# Designing a minibinder against a DUF7147 domain-containing protein

A tyrosine projects from a helix of the target, a DUF7147 domain-containing protein, offering its ring to both of the binder's interface helices. Leucines, a valine and a glycine continue this surface, and the neighbouring loops carry positive charges.

Target sequence: MKQTFIPLGTGLSDLFEFEQLMKYNHERVHCLLFLHTTLEAEPKTSCILIMHPAQDKFQAMYSIFECIKYPYHGQSKKYDMLKNWAHQYNIDIVEHEIKSKQHFYEDELYYQYLTGVLRLQRIIPPMY

Starting minibinder, 64 residues long: MTPEELEKVFEVAYYLYEELEERGASPEKLQEFVDRFRDFFLEHPDDPPQIVIDFIYEAFEELA

Predicted structure:
């Protein structure tokens, strides 16, 4: 099983692209994952739309990294929008704490770390 | 840490998770193992891989 992160941009139009993915593919969505970095000087949130595996070989994970304000007491418009869209399309929400991307000097090392955490948490299937 | 070293760290974590599960660890213990690994990894960003692996084995021994 190959899990592949597909990063999107960090602008408002990229959030609406996430909504379009949810709207037109909700039956193929495994979950909407929020990843929080609370042990940093500036806590941030990433959002990952995890698709069900295709033909047991490929699992797409559409990703917006570290551009959502951490939702202190529900005070994040982007977080609230994404959460409301997931509820609207009956998509399960999962939330976890992770290291910030800043601790990784290459994107591929960060993706390897994320894949390991998600497999250990049983959010995505292990490599077998 | 190199990609190969990171891969080894997670292989050890996954192996010991499965060992706890095979020994009948409760869901609460399995989650505790994962939480201890995550918290250590979050708080020690630059530790050598062997330090992380030693911590994982210690957590396993305490929860087994």
């Amino acid at each position: 099983m190959k899990q592949t992160f597909i990063p999107l941009g960090t602008g408002l139009s990229d959030l609406f692209e996430f909504e379009q993915l949810m709207k037109y593919n909700h039956e193929r969505v495994h979950c909407l994952l929020f990843l929080h970095t609370t042990l940093e000087a500036e806590p941030k949130t990433s959002c990952i739309l995890i698709m069900h595996p295709a033909q047991d070989k490929f699992q797409a994970m559409y990703s917006i990294f570290e551009c959502i304000k951490y939702p202190y007491h529900g005070q994040s418009k982007k977080y609230d929008m994404l959460k409301n869209w997931a509820h609207q399309y009956n998509i399960d929400i999962v939330e976890h704490e992770i290291k910030s991307k800043q601790h990784f000097y290459e994107d591929e090392l960060y993706y390897q770390y994320l894949t390991g955490v998600l497999r250990l948490q049983r959010i995505i299937p292990p490599m077998y | 840490m190199t990609p190969e070293e990171l891969e080894k760290v997670f292989e050890v974590a996954y192996y010991l998770y499965e060992e706890l599960e095979e020994r009948g660890a409760s869901p609460e213990k399995l989650q505790e193992f994962v939480d201890r690994f995550r918290d250590f990894f979050l708080e020690h960003p630059d530790d050598p891989p062997q330090i992380v692996i030693d911590f994982i084995y210690e957590a396993f021994e305490e929860l087994a």

That tyrosine is target Tyr113, and binder Leu6, Phe10 and Phe41 initially gather around it. All structures and binding effects described here are inferred by computation, not measured. Each trial makes a mutation in the baseline, meaning the best binder so far.

## The loop after helix 2 and the middle of helix 1

Problem 1. Pro45Tyr places an aromatic side chain in the loop after binder helix 2. How does the design fare?

Solution. It ranks better, and Tyr45 enters the baseline. Proline rests against target His103, whereas tyrosine lies against Phe104, plausibly a favorable pairing of rings. Binder Asp39 and Glu43 also gain salt bridges to target Lys99 and Lys101, respectively, although binder Leu6 loses touch with Tyr113.

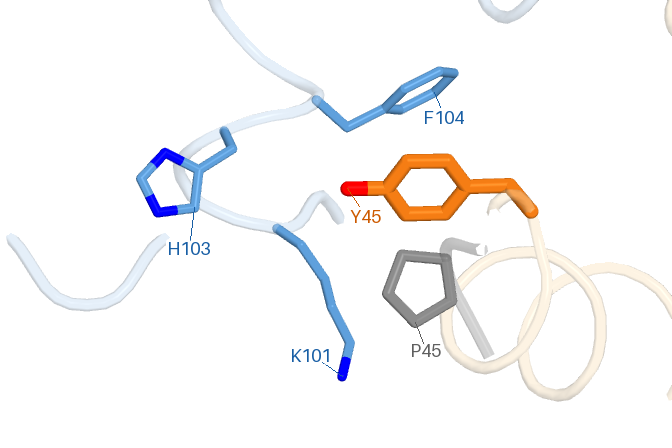
Pro45Tyr is shown with the old side chain in gray, the new one in orange, and target Lys101, His103 and Phe104 in blue. Here and below, any dashes link polar atoms that lie close in one sampled model; the discussion ignores those that don't recur across predictions.

Problem 2. What follows when Ala13Leu enlarges a side chain midway along helix 1?

Solution. Computed binding goes up sharply, and Leu13 is kept. Both residues only graze target Leu120, so the local contacts do not explain the gain. Elsewhere, binder Leu6 regains target Tyr113 and binder Pro3 meets Glu108. Pro3 loses its backbone hydrogen bond to target Gln112, while binder Phe10 and Tyr14 part from target Val117 and Pro126, respectively.

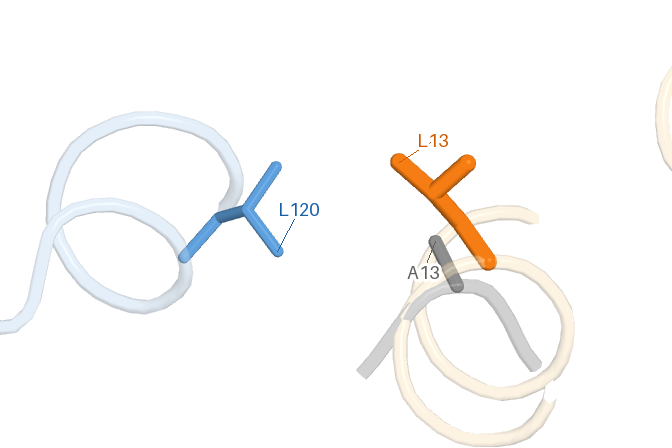
Ala13Leu is shown with target Leu120.

## The opening turns of helix 1

Problem 3. Pro3Lys puts a positive charge at the start of helix 1. What is the predicted effect?

Solution. It is strongly negative, so Pro3 stays. Lysine keeps proline's contacts with target Glu108 and Gln112 and adds a salt bridge to Glu108. Proline's rigidity at the start of a helix may be worth more than that charge pair.

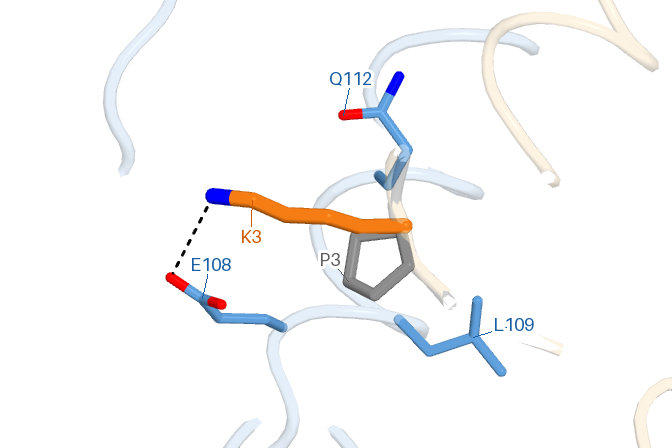
Pro3Lys appears with target Glu108, Leu109 and Gln112.

Problem 4. How does Leu6Val, which shortens a nonpolar side chain in helix 1, compare with the baseline?

Solution. It ranks far worse. Leucine spans target Leu109, Gln112 and Tyr113, while valine no longer reaches the tyrosine. Shorter reach and valine's lower preference for helices could both contribute.

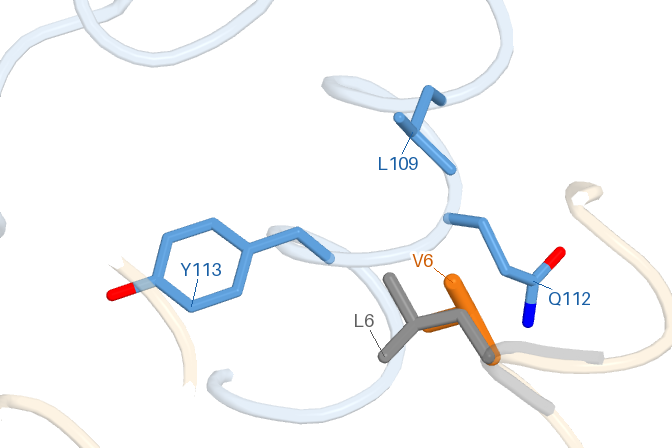
Leu6Val is drawn with target Leu109, Gln112 and Tyr113.

Problem 5. Just before helix 1, Thr2Val trades a hydroxyl for a methyl group. Does it matter?

Solution. Computed binding goes down, and Thr2 remains. Either residue merely brushes target Leu109, leaving no explanation in the contacts. Threonine can cap the start of a helix with its hydroxyl, so the cost may lie within the binder.

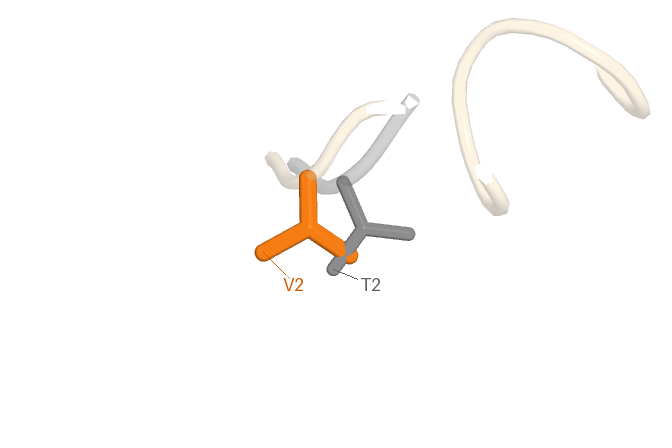
Thr2Val is shown with no target residue near enough to draw.

Problem 6. Phe10Asn replaces a ring in helix 1 with a small amide. Where does this design rank?

Solution. It ranks far worse than the baseline. Phenylalanine covers target Tyr113 and Gly116, where the absence of a glycine side chain leaves room for a broad ring. The asparagine variant cannot be placed reliably on the target, perhaps because a small polar group covers that surface poorly.

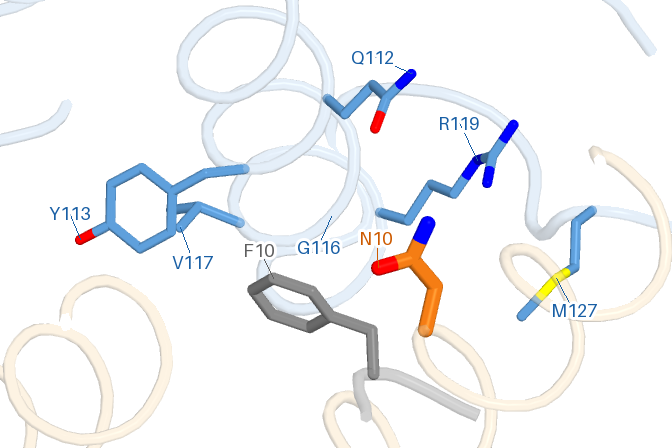
Phe10Asn appears with target residues including Tyr113, Gly116 and Val117.

## Around target Phe104 and Tyr113

Problem 7. What happens when Leu42Phe adds a ring near the end of helix 2?

Solution. The predicted effect is about neutral, and the baseline keeps Leu42. Leucine touches target Lys99 and Phe104, and phenylalanine touches Ser100, Phe104 and Tyr113. Neighbouring binder Phe41 loses its own contact with Phe104, suggesting that packing is redistributed with little net gain.

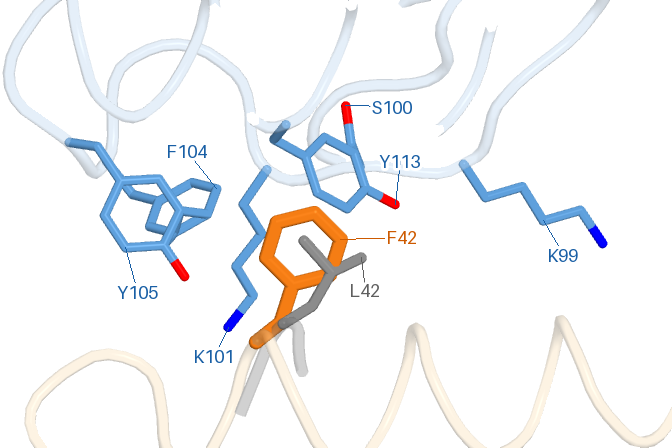
Leu42Phe is shown with target residues including Lys99, Ser100, Phe104 and Tyr113.

Problem 8. Phe10Asp brings a short acidic side chain into helix 1. How does computed binding respond?

Solution. It goes down steeply. The baseline's ring sits on target Tyr113 and Gly116, but no dependable arrangement emerges with aspartate. Losing the ring and drawing a charge out of water are both likely to be costly.

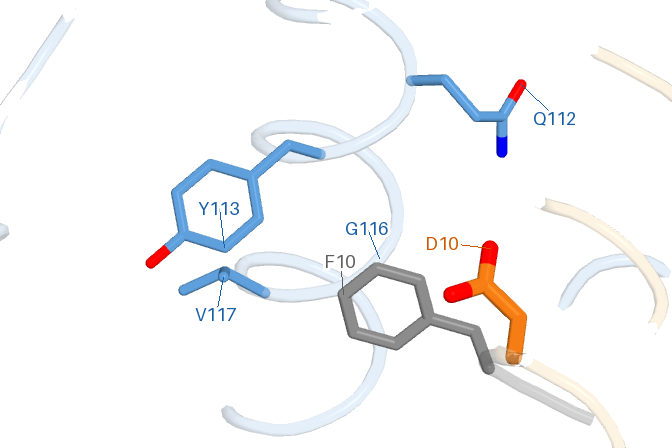
Phe10Asp is drawn with target Gln112, Tyr113, Gly116 and Val117.

Problem 9. Tyr45Leu makes the binder's loop residue aliphatic. What is the result?

Solution. The predicted effect is large and negative, so Tyr45 stays. In the current baseline, tyrosine lies against target His103, Phe104 and Leu109 and hydrogen bonds to the His103 backbone. Leucine only skims Leu109. Binder Arg38 and Phe41 also lose their packing on target Lys99 and Phe104, respectively, though binder Leu13 settles onto Leu120. With proline also outranked, this position seems to suit tyrosine's long aromatic side chain.

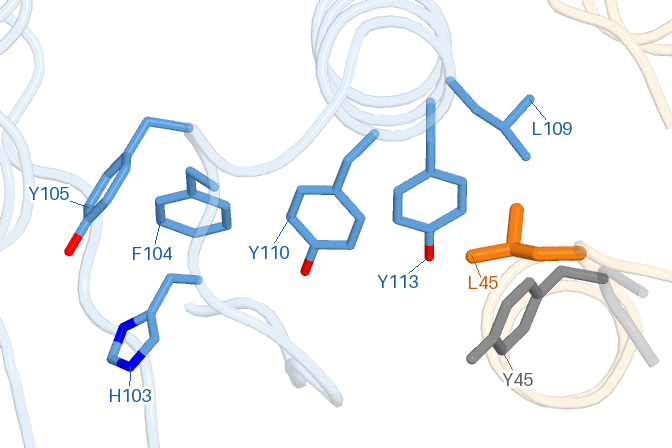
Tyr45Leu appears with target residues including His103, Phe104 and Leu109.

Problem 10. How does the design rank when Leu6Glu introduces a negative charge early in helix 1?

Solution. It ranks far worse. Leucine fits among target Leu109, Gln112 and Tyr113, whereas the glutamate variant's position is uncertain. A carboxylate is probably ill suited to this largely nonpolar patch.

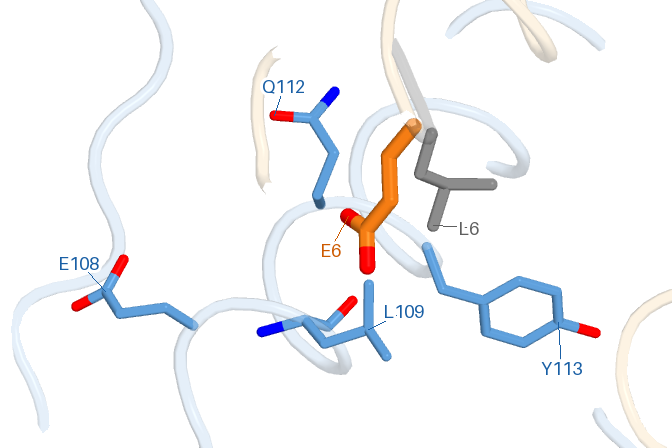
Leu6Glu is shown with target Glu108, Leu109, Gln112 and Tyr113.

## The charged rim and the nonpolar centre

Problem 11. Tyr17Trp installs a larger ring system late in helix 1. What does the prediction say?

Solution. Computed binding goes down a long way. Tryptophan keeps tyrosine's contact with target Leu120 and adds Arg122, while distant binder Pro3 loses target Glu108. The extra bulk might shift the helix, but the contacts alone do not account for so large a drop.

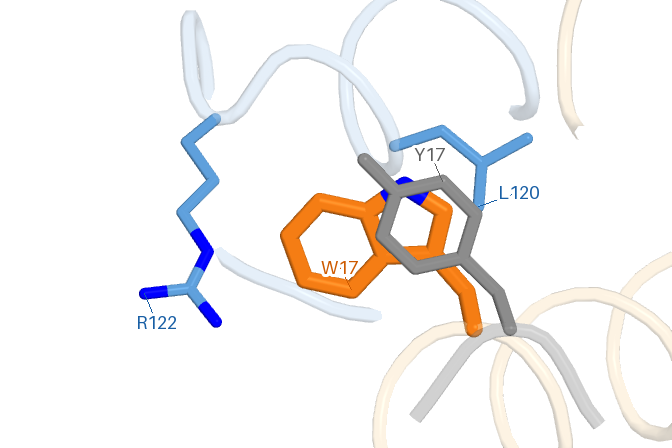
Tyr17Trp is drawn with target Leu120 and Arg122.

Problem 12. Near the end of helix 1, Glu21Asn removes a charge. What is the effect?

Solution. The design ranks about the same, and Glu21 is retained. Glutamate forms a salt bridge with target Arg122, while asparagine makes no lasting contact with the target. The bridge appears to add little, as is common where water competes for both charges.

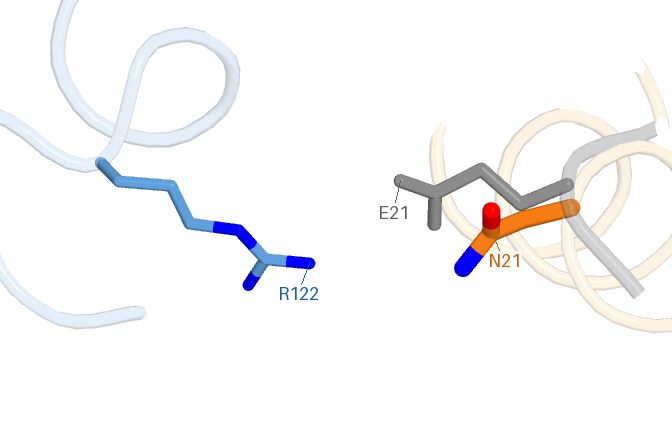
Glu21Asn appears with target Arg122.

Problem 13. Leu6His puts a polar ring into helix 1. How does it compare?

Solution. Its predicted effect is strongly negative. Leucine's packing with target Leu109, Gln112 and Tyr113 gives way to a complex too uncertain to interpret. Histidine is usually uncharged, which suggests that shape and polarity matter here even without a charge.

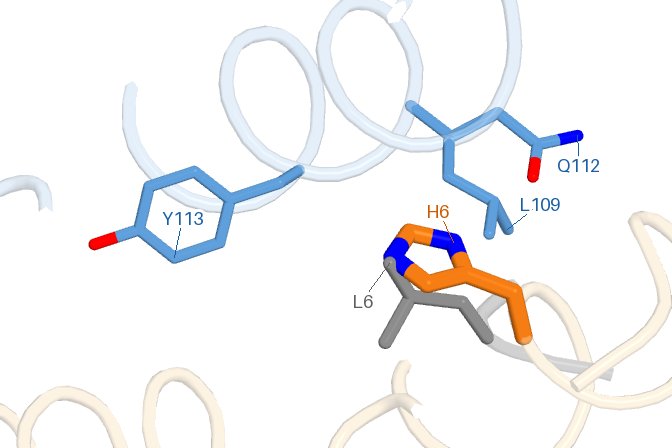
Leu6His is shown with target Leu109, Gln112 and Tyr113.

Problem 14. What comes of Arg38Lys, an exchange of basic residues in helix 2?

Solution. The design ranks worse and is set aside. Arginine lies against target Lys99, despite their like charges. Lysine instead hydrogen bonds to target His96 and touches Val117, and binder Leu13 gains contact with Leu120. One reading is that lysine gives up the Lys99 packing while still bringing a positive charge to that region.

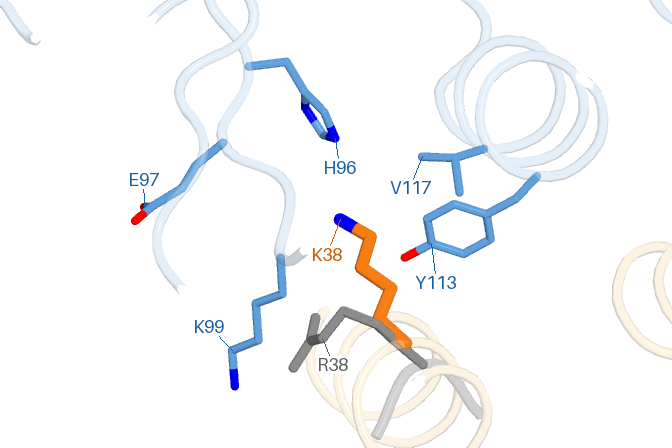
Arg38Lys is drawn with target residues including His96, Lys99 and Val117.

Problem 15. Glu7Asp shortens an acidic side chain in helix 1 by one carbon. Does computed binding change?

Solution. It goes down sharply. Glutamate rests on target Met127, whereas aspartate makes a hydrogen bond to Gln112 and a salt bridge to Arg119. These polar links may fail to repay the lost packing and aspartate's weaker tendency to form a helix.

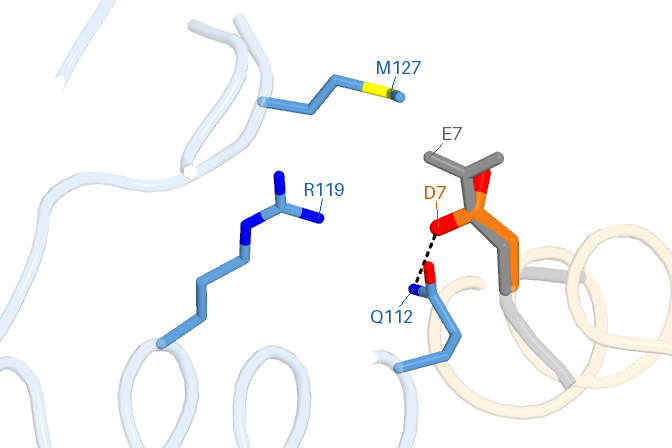
Glu7Asp appears with target Gln112, Arg119 and Met127.

Problem 16. How does Leu6Lys, with its long basic side chain in helix 1, fare?

Solution. It ranks far worse, and Leu6 stays. No trustworthy placement replaces leucine's fit against target Leu109, Gln112 and Tyr113. Taken with valine, glutamate and histidine, this points to a preference for a nonpolar side chain of leucine's reach.

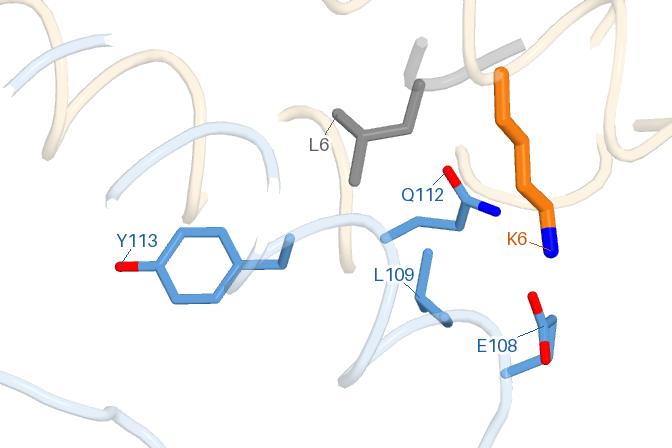
Leu6Lys is shown with target Glu108, Leu109, Gln112 and Tyr113.

Problem 17. Leu13Phe further enlarges the side chain midway along helix 1. What is the predicted effect?

Solution. It is heavily negative. Leucine only just reaches target Leu120, and the phenylalanine variant finds no convincing way to sit on the target. Since leucine outranks both alanine and phenylalanine, the position may need moderate bulk yet lack room for a rigid ring.

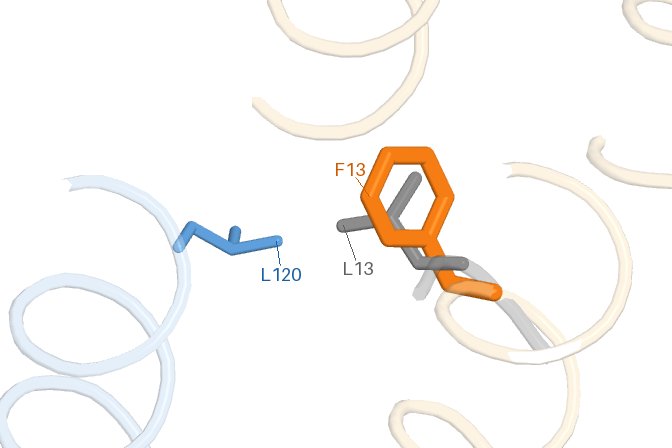
Leu13Phe is drawn with target Leu120.

Problem 18. Phe10Glu swaps a ring in helix 1 for the longer of the acidic residues. What follows?

Solution. Computed binding goes far down, so Phe10 remains. Its packing over target Tyr113 and Gly116 has no reliably modelled counterpart in the variant. Glutamate joins asparagine and aspartate in suggesting that this surface prefers a large nonpolar group.

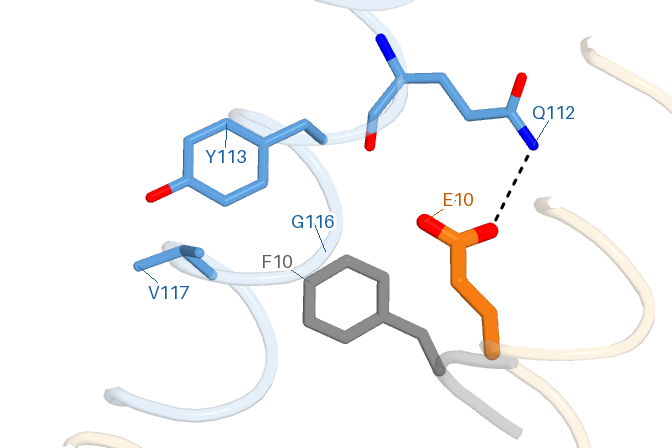
Phe10Glu appears with target Gln112, Tyr113, Gly116 and Val117.

Problem 19. Arg38Gln puts a neutral amide in helix 2. How does the design rank?

Solution. It ranks better and becomes the baseline. Glutamine preserves the packing against target Lys99, without arginine's like charge, and also reaches Tyr113. Binder Phe10, Leu13 and Asp39 gain packing with target Val117, Leu120 and Lys99, respectively. Relieving repulsion while keeping contact is a plausible reason, and the lysine variant fits it, since it keeps the charge and loses that contact.

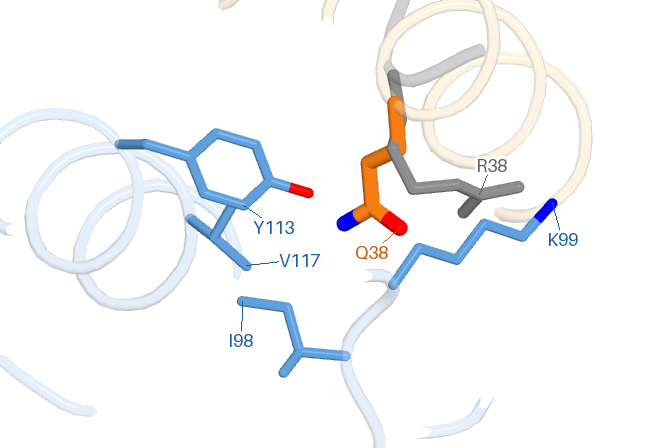
Arg38Gln is shown with target Ile98, Lys99, Tyr113 and Val117.

## The whole interface

The best design overall carries Ala13Leu + Arg38Gln + Pro45Tyr. It ranks far better than the starting binder, and its interface is predicted with confidence.

Final sequence: MTPEELEKVFEVLYYLYEELEERGASPEKLQEFVDRFQDFFLEHYDDPPQIVIDFIYEAFEELA

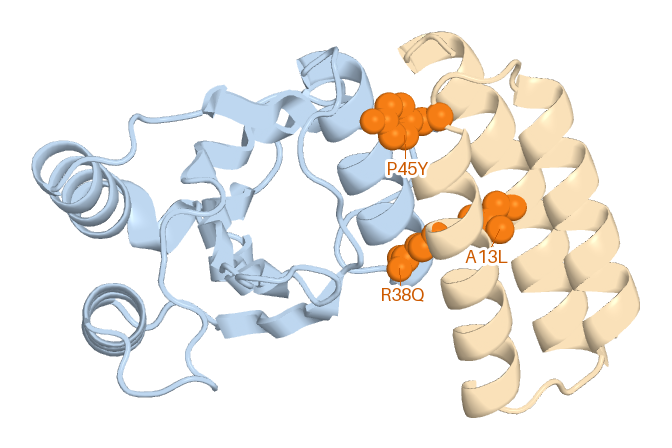
The final complex shows the target in pale blue and the binder in pale orange, with side chains that differ from the start as orange spheres.

The predictions favor a nonpolar face on binder helix 1, closely matched in size to the target helix. Binder Leu6 covers target Leu109, Gln112 and Tyr113, and binder Phe10 spreads over Tyr113, Gly116 and Val117. Binder Leu13 and Tyr17 meet target Leu120.

Along helix 2 and the following loop, they favor neutral Gln38 beside target Lys99 and aromatic Tyr45 against target Phe104 and Leu109. Binder Phe41 lies against target Phe104 and Tyr113, and binder Asp39 and Glu43 pair with the target's lysines, though these three positions are untested. Binder position 42 accepts leucine or phenylalanine, and the salt bridge from Glu21 appears dispensable.

The predictions disfavor polar or charged residues at binder positions 6 and 10, valine at 6, a positive charge at 38, leucine at 45, and added bulk beyond Leu13 or Tyr17. They also favor keeping Thr2, Pro3 and Glu7, the last two even over replacements that offer a new salt bridge.